Redesigning a nanobody against a Bacteroidota cupin

The target was a cupin type-2 domain-containing protein from Bacteroidota, and the sequence used may represent just one domain of it.

Target sequence: MRSLFFVCIFLIAGRSAAAQTIFHLQEVVVPEDAGNIYVQKLSEDTLTSSYFIQVRDTVRRHYHAHHTEQIFVLEGSGIMFIGTENHEIQAGDYFLIPVGTEHAVRSTGNVPLQVLSIQSPFFDGKDRIFTDE

The binder was a nanobody of 118 residues, numbered sequentially along its chain, with three binding loops, CDR1, CDR2 and CDR3.

Starting sequence: QVQLQESGGGLVQAGGSLRLSCAASGTSSKMFWMGWYRQAPGKERELVAGIFSDGQTWYADSVKSRFTISRDNAKNTVYLQMNSLKPEDTAVYYCAASDVKTDGDSYWGQGTQVTVSS

Here is the predicted structure of the unmutated complex.
Amino acid sequence: MRSLFFVCIFLIAGRSAAAQTIFHLQEVVVPEDAGNIYVQKLSEDTLTSSYFIQVRDTVRRHYHAHHTEQIFVLEGSGIMFIGTENHEIQAGDYFLIPVGTEHAVRSTGNVPLQVLSIQSPFFDGKDRIFTDE
Amino acid sequence: QVQLQESGGGLVQAGGSLRLSCAASGTSSKMFWMGWYRQAPGKERELVAGIFSDGQTWYADSVKSRFTISRDNAKNTVYLQMNSLKPEDTAVYYCAASDVKTDGDSYWGQGTQVTVSS
Repeated sequence: MRSLFFVCIFLIAGRSAAAQTIFHLQEVVVPEDAGNIYVQKLSEDTLTSSYFIQVRDTVRRHYHAHHTEQIFVLEGSGIMFIGTENHEIQAGDYFLIPVGTEHAVRSTGNVPLQVLSIQSPFFDGKDRIFTDE
Repeated sequence: QVQLQESGGGLVQAGGSLRLSCAASGTSSKMFWMGWYRQAPGKERELVAGIFSDGQTWYADSVKSRFTISRDNAKNTVYLQMNSLKPEDTAVYYCAASDVKTDGDSYWGQGTQVTVSS
């Protein structure tokens, strides 16, 4: 019984079955005609999804009914409104937005706010409930 | 076609007060966010105070307790009451506002000068 399987041979042929790539997030190009919010998906599986997001002005007040969101600020500065609190944020900052927590953000710097957003479970584009009307 | 019209700027002595106002015209849409920025000569523009339509506010540390932002949603108008003014508050003050039509992008006013003399 029992030989060992070996995975010594990795697929070198540039097989893109997982499409896993290294992103140099400082080098993401946002189109000049992009609107207030630009979103580029970075990765996804059933457990998480991750996005590069640029905000020029304001993200409207909303919450996620089924997702937590982790944010790392890549560039720019802003004000994060989370629950009943507000916080100045800047490049290098990290924070978590719990499920069901109302939040908004305002970009405040001379350059757009850019963030890495990680949402768990994966975000299908629908779990954003606006509360400012 | 949306236009923001600022008023209330001027020259005032240190310790004095001014009230800025900014009305949005050319739309019936509610502005879900309105705010005041300022830019002094040779400096970057900075957000001074902001207010969402539900009343939540934010103030820069340099103006906390001295400035008060308020709004009249029926008139799409935002106000900045500036008390205990200092020479450092000298700047052009700009109004900014966002409605749902721009998906959060801002409309901007032309600016109003505030000069605080010692």

The site on the target spanned strands and loops. The strands offered nonpolar Ile79, Phe81 and Ala104, along with Asn86, Glu88 and Arg106. The loops supplied polar and charged residues, including Asn36, Asp57, Thr58, Arg60, Arg61, Asp132 and Glu133.

Every structure and effect on binding here came from a prediction model, so each was presumably a reasonable guess, but none was measured. Each variant was built on and compared with the incumbent, the best design up to that point.

Variant 1. W58Y replaced a CDR2 tryptophan that lay against the target's Ile79, Phe81, Asn86 and Glu88, while S106T replaced a CDR3 serine hydrogen-bonded to the target's Asp57 and Arg106. The variant was expected to be a weaker binder, and it could not be placed reliably on the target. Even conservative substitutions alter shape: tyrosine covers less surface than tryptophan, and threonine adds a methyl group.

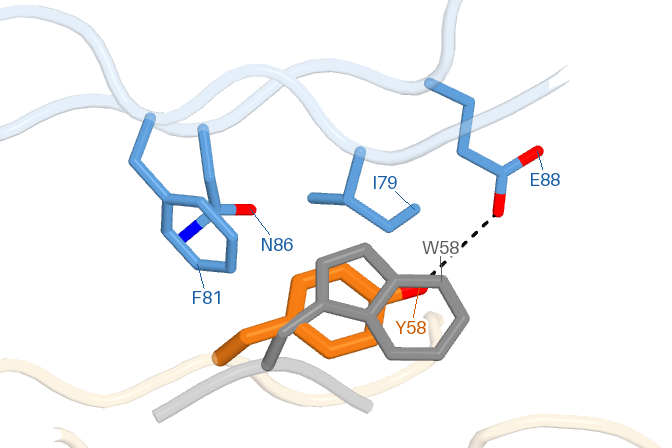
W58Y near the target's Ile79, Phe81, Asn86 and Glu88, with the old side chain gray, the new one orange and target residues blue. Throughout, dashed lines are the polar contacts of just the one model drawn; a bond that most other predictions lack is treated as absent in the text.

Variant 2. D54Q, T57D and G104A came together. The binder's Asp54 had formed a salt bridge with the target's Arg61, while the backbones of Thr57 and Gly104 had hydrogen-bonded to the target's Asn86 and Thr58, respectively. A weaker binder was expected, with no dependable pose. Neutral glutamine cannot form a salt bridge, though its share of the loss was unknown.

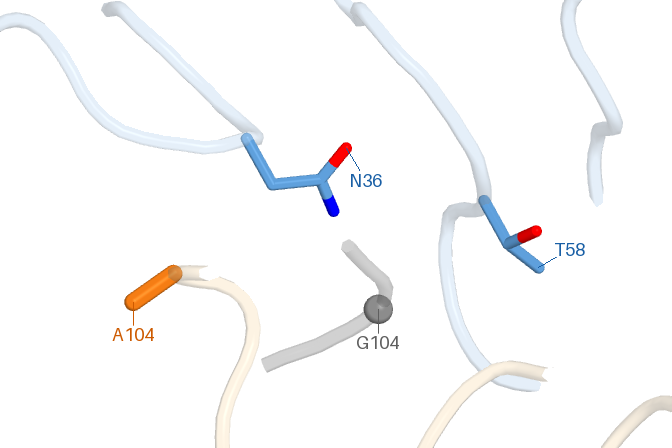
G104A, overlaid on the incumbent's pose, beside the target's Asn36 and Thr58.

Variant 3. This combined W33E, S53R and D54Q. The binder's Trp33 had rested on the target's Arg106, Ser53 had only grazed its Asp132, and Asp54 had paired with its Arg61. The combination was expected to bind more weakly, and its position was uncertain. Giving up the Arg61 salt bridge was again a possible cause, but three simultaneous charge changes prevented a verdict on any one.

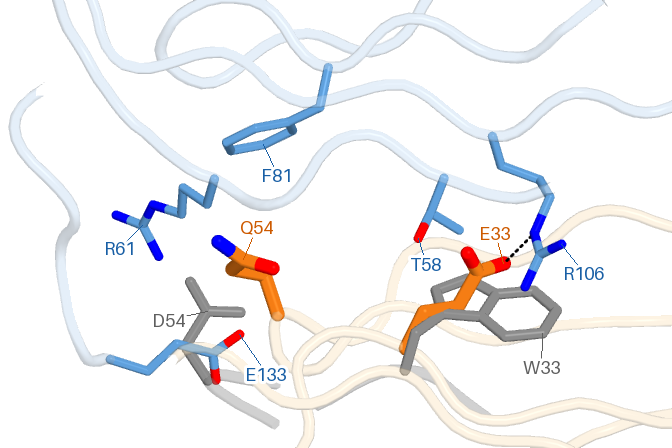
W33E and D54Q among the target's Thr58, Arg61, Phe81, Arg106 and Glu133.

Variant 4. F52Y, G104I and S106P altered the phenylalanine packed against the target's Thr58, Phe81 and Ala104, the glycine bonded to its Thr58, and the serine bonded to its Asp57 and Arg106. The prediction was a weaker binder without a settled pose. Proline lacks both serine's hydroxyl and a backbone NH, so it may have disrupted CDR3's hydrogen bonding, as might the bulky isoleucine nearby.

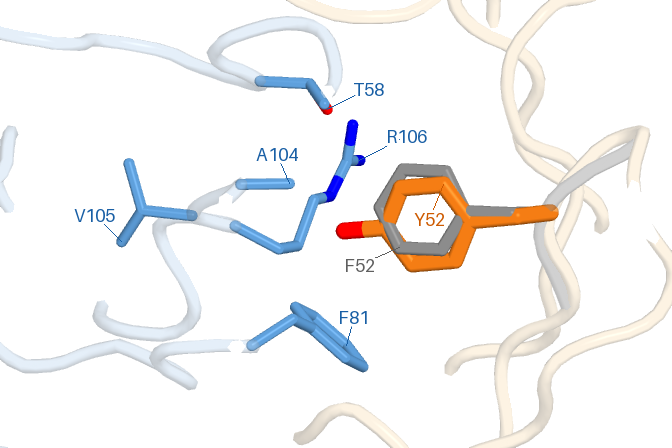
F52Y, overlaid on the incumbent's pose, with the target's Thr58, Phe81, Ala104, Val105 and Arg106.

Variant 5. G104V alone changed the CDR3 glycine whose backbone bonded to that of the target's Thr58. This too was expected to be a weaker binder, and no trustworthy complex emerged. In the starting design, the close approach of the two backbones probably left little room for a branched side chain.

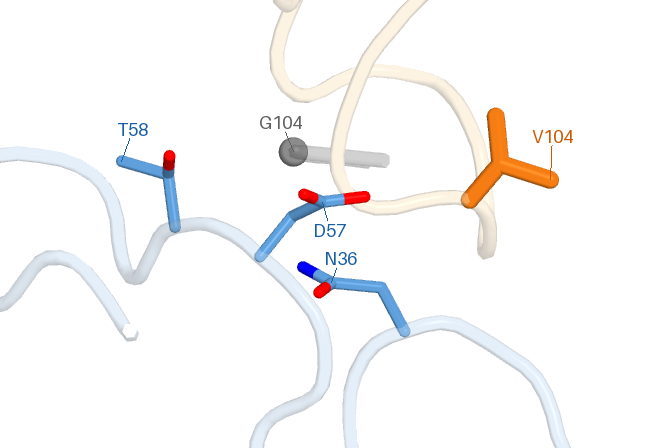
G104V, overlaid on the incumbent's pose, near the target's Asn36, Asp57 and Thr58.

Variant 6. F32L replaced a CDR1 ring lying on the target's Thr58 and Arg60, and G104P replaced the glycine bonded to its Thr58. Expected binding was weaker, with the placement unresolved. Proline restricts a backbone that glycine leaves flexible, which could have hurt, although leucine's effect was not separated out.

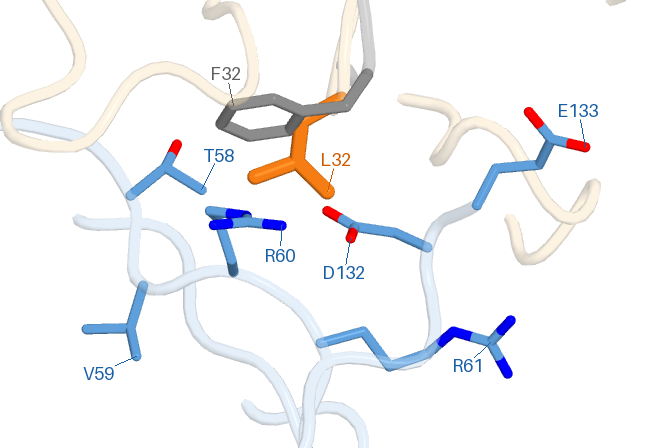
F32L beside the target's Thr58, Val59, Arg60, Arg61, Asp132 and Glu133.

Variant 7. F52Y, D103Y and G104L changed the binder's ring on the target's Phe81 and Ala104, along with the neighboring CDR3 residues whose backbones bonded to the target's Asn36 and Thr58. The result was expected to be a weaker binder and had no reliable pose. Adjacent large side chains may have crowded CDR3, and tyrosine at position 52 brought a hydroxyl to a largely nonpolar patch.

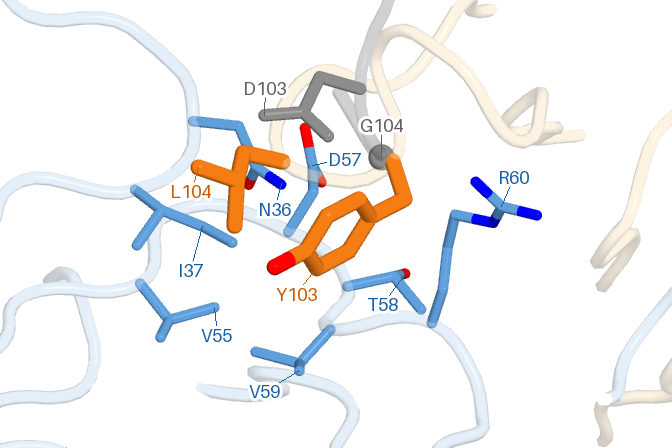
D103Y and G104L, overlaid on the incumbent's pose, with the target's Asn36, Ile37, Asp57, Thr58 and Arg60.

Variant 8. F32D, V100D and S106K introduced charges. The binder's Phe32 and Val100 had both leaned on the target's Arg60, and Ser106 had bonded to its Asp57 and Arg106. Weaker binding was expected, and the model found no convincing arrangement. Acids near arginine can look attractive, but these replaced nonpolar packing, and the lysine may have been repelled by the target's Arg106.

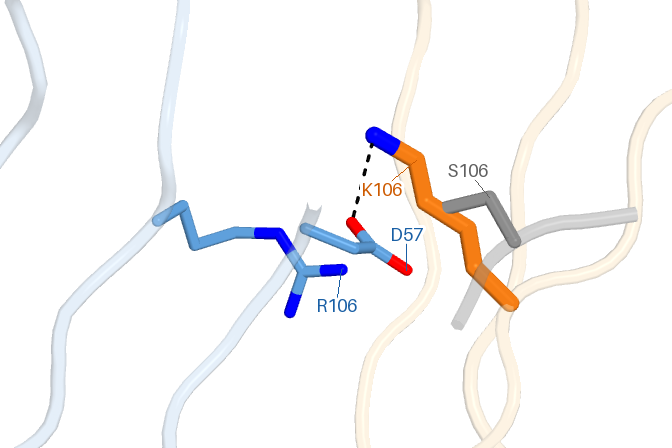
S106K with the target's Asp57 and Arg106.

Variant 9. G104A added just a methyl group to the glycine bonded to the target's Thr58. Even this was expected to make a weaker binder, again without a secure pose. The starting design apparently needed glycine's small size or backbone freedom here.

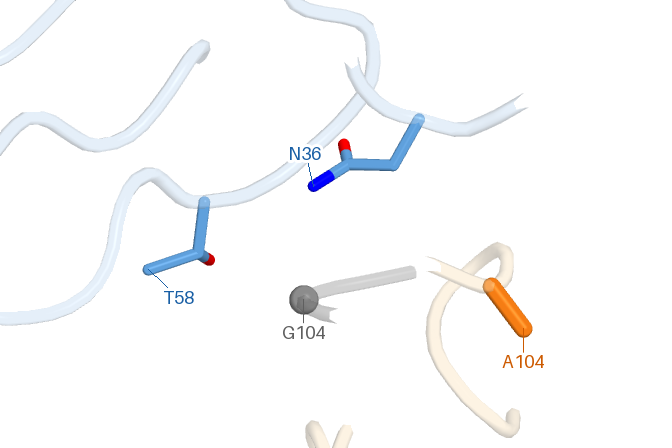
G104A, overlaid on the incumbent's pose, next to the target's Asn36 and Thr58.

Variant 10. F32T and W33E removed the CDR1 rings that packed on the target's Thr58 and Arg60 and on its Arg106, respectively, while G50P changed a CDR2 glycine with no steady contact. This variant was expected to be a stronger binder and became the incumbent. The new Glu33 formed a salt bridge with the target's Arg106 and a hydrogen bond to its Thr58. Thr32 met the target's Asp132, Pro50 brushed its Phe81, and framework Leu47 settled against its Arg106. Charge pairing plausibly helped, though no substitution was isolated. Some contacts disappeared, including the bonds from the binder's Gln56 to the target's Arg61 and from Gly104 to the target's Thr58.

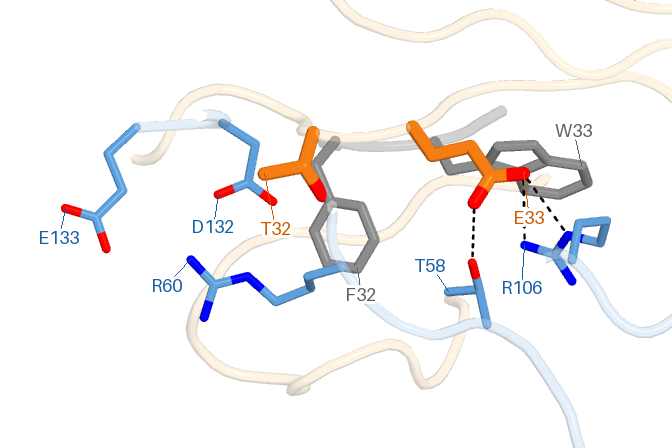
F32T and W33E with the target's Thr58, Arg60, Arg106, Asp132 and Glu133.

Variant 11. T32S, F52K and D103N altered residues touching, in order, the target's Asp132, its Phe81 and Ala104, and its Asn36. A far weaker binder was expected, and the pose became unreliable. Lysine seemed the likeliest cause, since it put a charge against a nonpolar patch flanked by arginines, but the milder substitutions could have contributed.

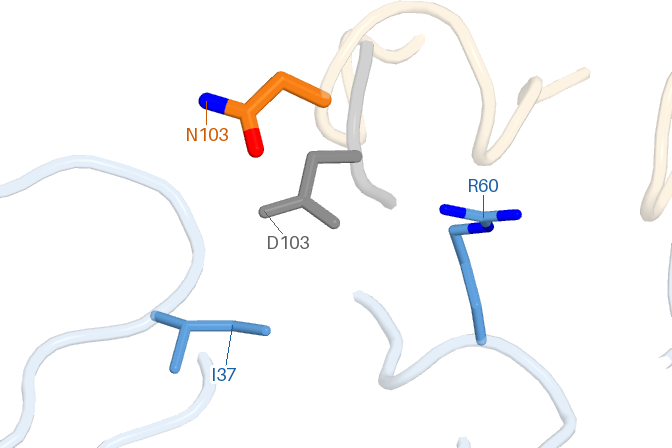
D103N, overlaid on the incumbent's pose, near the target's Ile37 and Arg60.

Variant 12. S106Y enlarged the serine hydrogen-bonded to the target's Asp57. The variant was expected to be a weaker binder. Tyrosine packed against the target's Thr58 and Arg106 and bonded to the latter, but the nanobody shifted. Despite some gains, including the binder's Phe52 reaching the target's Arg61, the bonds to Asp57 vanished, as did those from the binder's Glu33, Tyr37 and Glu44 to the target's Thr58, Arg106 and Asn110. The ring apparently won its contacts at the expense of the surrounding network.

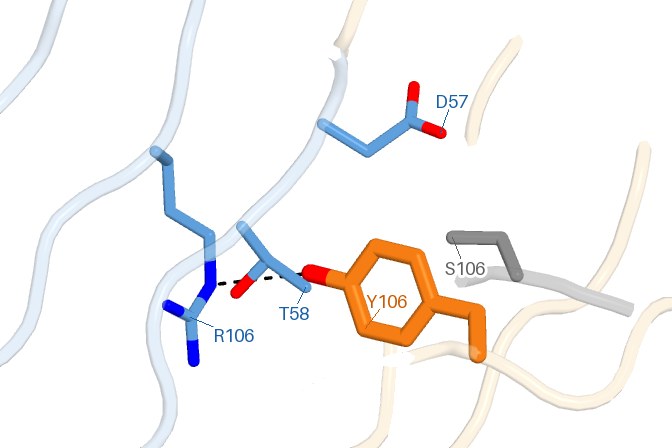
S106Y among the target's Asp57, Thr58 and Arg106.

Variant 13. T32N, F52M and D103Y revisited the binder's contacts with the target's Asp132, its Phe81 and Ala104, and its Asn36. Binding was expected to be far weaker, with no credible placement. Methionine kept position 52 nonpolar but lacked a flat ring, which may have mattered alongside the other substitutions.

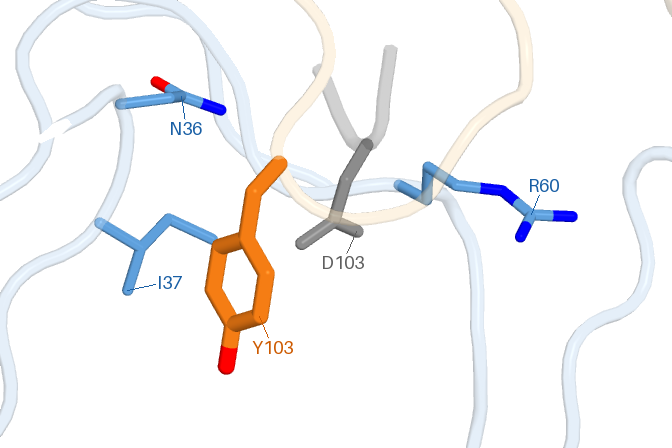
D103Y beside the target's Asn36, Ile37 and Arg60.

Variant 14. F52G removed the side chain that packed on the target's Phe81 and Ala104. That alone was expected to produce a far weaker binder, whose position could not be established. The phenyl ring probably served as a hydrophobic anchor, although glycine could also have loosened CDR2.

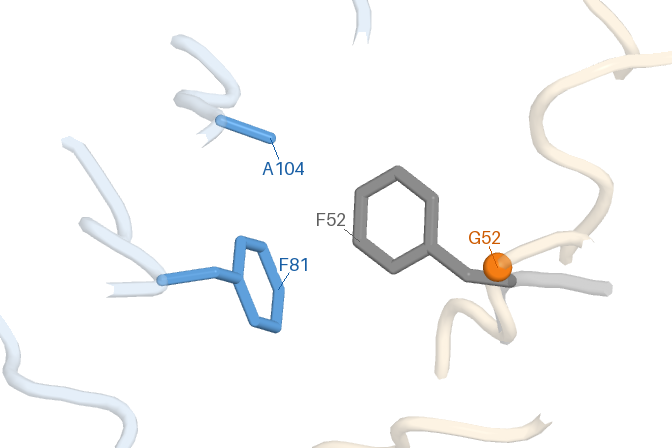
F52G with the target's Phe81 and Ala104.

Variant 15. S53R lengthened a CDR2 residue that had no consistent contact with the target. It was expected to be a far stronger binder and took over as the incumbent. The arginine only skimmed the target's Asp132 and Glu133, but the binder's Phe52 now packed on the target's Arg61, and Gln56 bonded to that arginine and lay against its Phe81. The binder's Glu33 and Glu44 lost their bonds to the target's Thr58 and Asn110. Attraction to the acidic pair may have seated CDR2 better, though arginine's own contacts did not explain so large a gain.

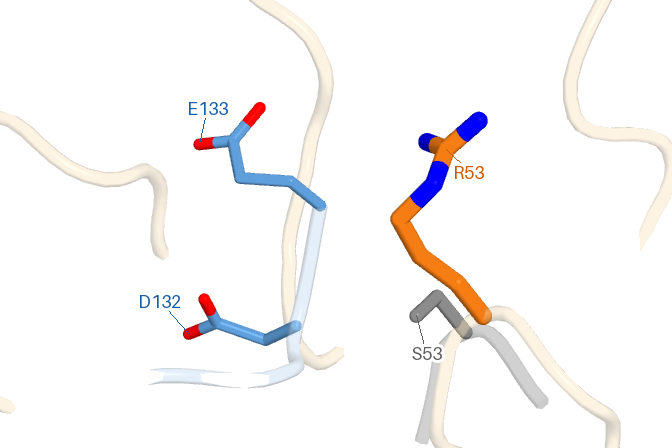
S53R near the target's Asp132 and Glu133.

Variant 16. F52E, D103A and D105N came next. The binder's Phe52 had packed on the target's Arg61, Phe81 and Ala104, and Asp103 had bonded to its Asn36. Asp105 had paired with the target's Arg106 while bonding through its backbone to the like-charged Asp57. The expectation was a far weaker binder, with no dependable pose. Losing the ring and a salt bridge probably outweighed any relief of repulsion.

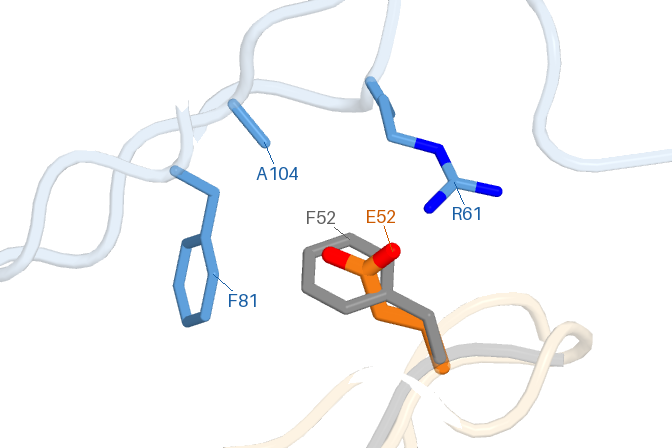
F52E, overlaid on the incumbent's pose, with the target's Arg61, Phe81 and Ala104.

Variant 17. T32D, V100I and D103Y changed residues resting, respectively, on the target's Asp132, its Arg60 and Glu133, and its Asn36. This variant was expected to bind far more weakly. Ile100 packed on and bonded to the target's Arg60, and Tyr103 reached its Ile37 while bonding by the backbone to Asn36. However, Asp32 left the target's Asp132, perhaps through repulsion, and only grazed its Arg60 and Arg61. The CDR2 contacts gained with S53R also disappeared.

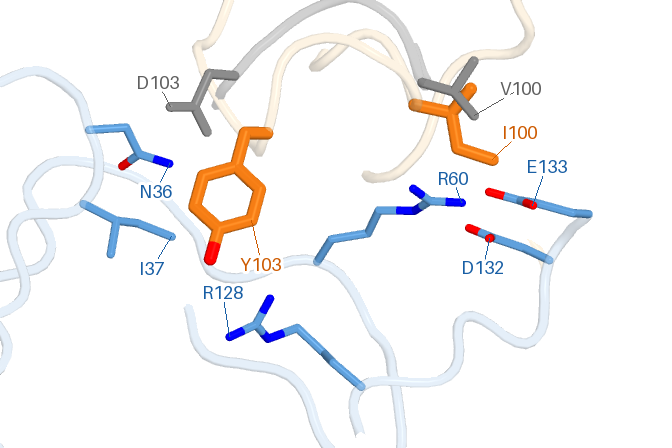
D103Y and V100I with the target's Asn36, Ile37, Arg60, Arg128, Asp132 and Glu133.

Variant 18. T57D changed a threonine whose backbone bonded to the target's Asn86, and G104A changed a glycine that by now only brushed its Asn36, Asp57 and Thr58. The pair was expected to make a stronger binder and became the incumbent. The binder's Asp57 kept the backbone bond, and its Ala104 made little contact. Elsewhere, Thr32 bonded to the target's Asp132, Arg53 packed against it, and Glu33 regained its bond to the target's Thr58, although Trp58 slipped off the target's Asn86. Any benefit seemed indirect and could not be assigned to either substitution. Alanine, unfavorable in variant 9, may have fitted because position 104 no longer bonded to the target's Thr58.

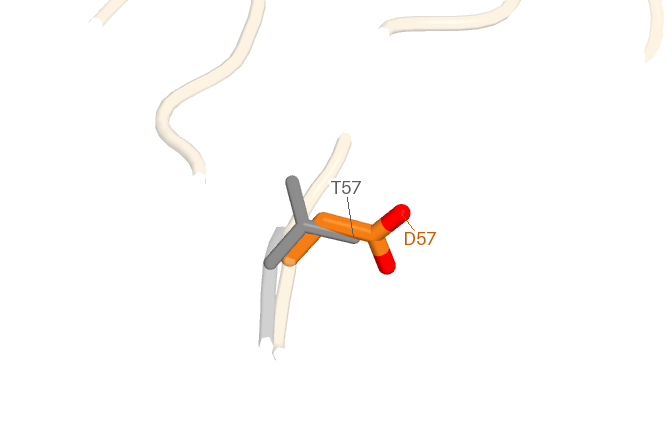
T57D, with no target residue close enough to be drawn.

Variant 18 was the best design overall, carrying F32T, W33E, G50P, S53R, T57D and G104A. It had a confidently modelled interface and was expected to be a far stronger binder than the starting nanobody.

Final sequence: QVQLQESGGGLVQAGGSLRLSCAASGTSSKMTEMGWYRQAPGKERELVAPIFRDGQDWYADSVKSRFTISRDNAKNTVYLQMNSLKPEDTAVYYCAASDVKTDADSYWGQGTQVTVSS

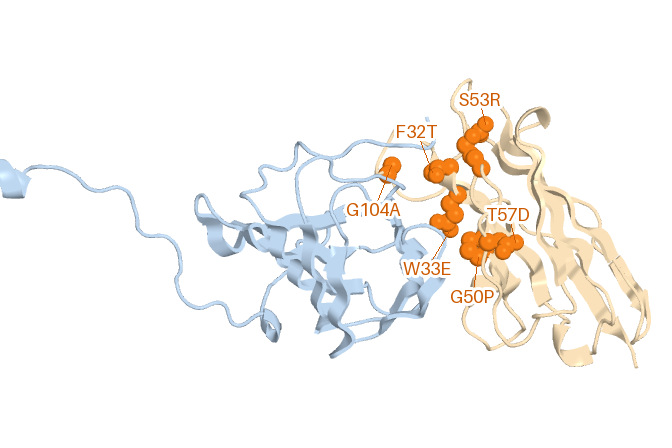
The whole final complex, with the target pale blue, the binder pale orange and side chains differing from the start as orange spheres.

So what did this target want? The predictions favored aromatic cover for its nonpolar strand patch, with the binder's Phe52 against Phe81 and Ala104, and its Trp58 against Ile79 and Phe81. Around that core they favored complementary charges. The binder's Glu33 paired with the target's Arg106, Asp54 with its Arg61, Asp103 with its Arg60 and Arg128, and Asp105 with its Arg56. Facing the target's acidic Asp132, they favored arginine at binder position 53, the only gain traced to a single substitution, accompanied by neutral, polar Thr32. At binder position 106, a small serine suited the target's Asp57 and Arg106.

The predictions argued most directly against stripping the ring from binder position 52 or putting tyrosine at 106. Less certainly, since the substitutions came in groups, they discouraged an acid at 32 and the loss of acids at 54, 103 and 105. At binder position 104 they favored staying small: glycine while its backbone bonded to the target, with alanine accommodated only in a design where that bond had gone.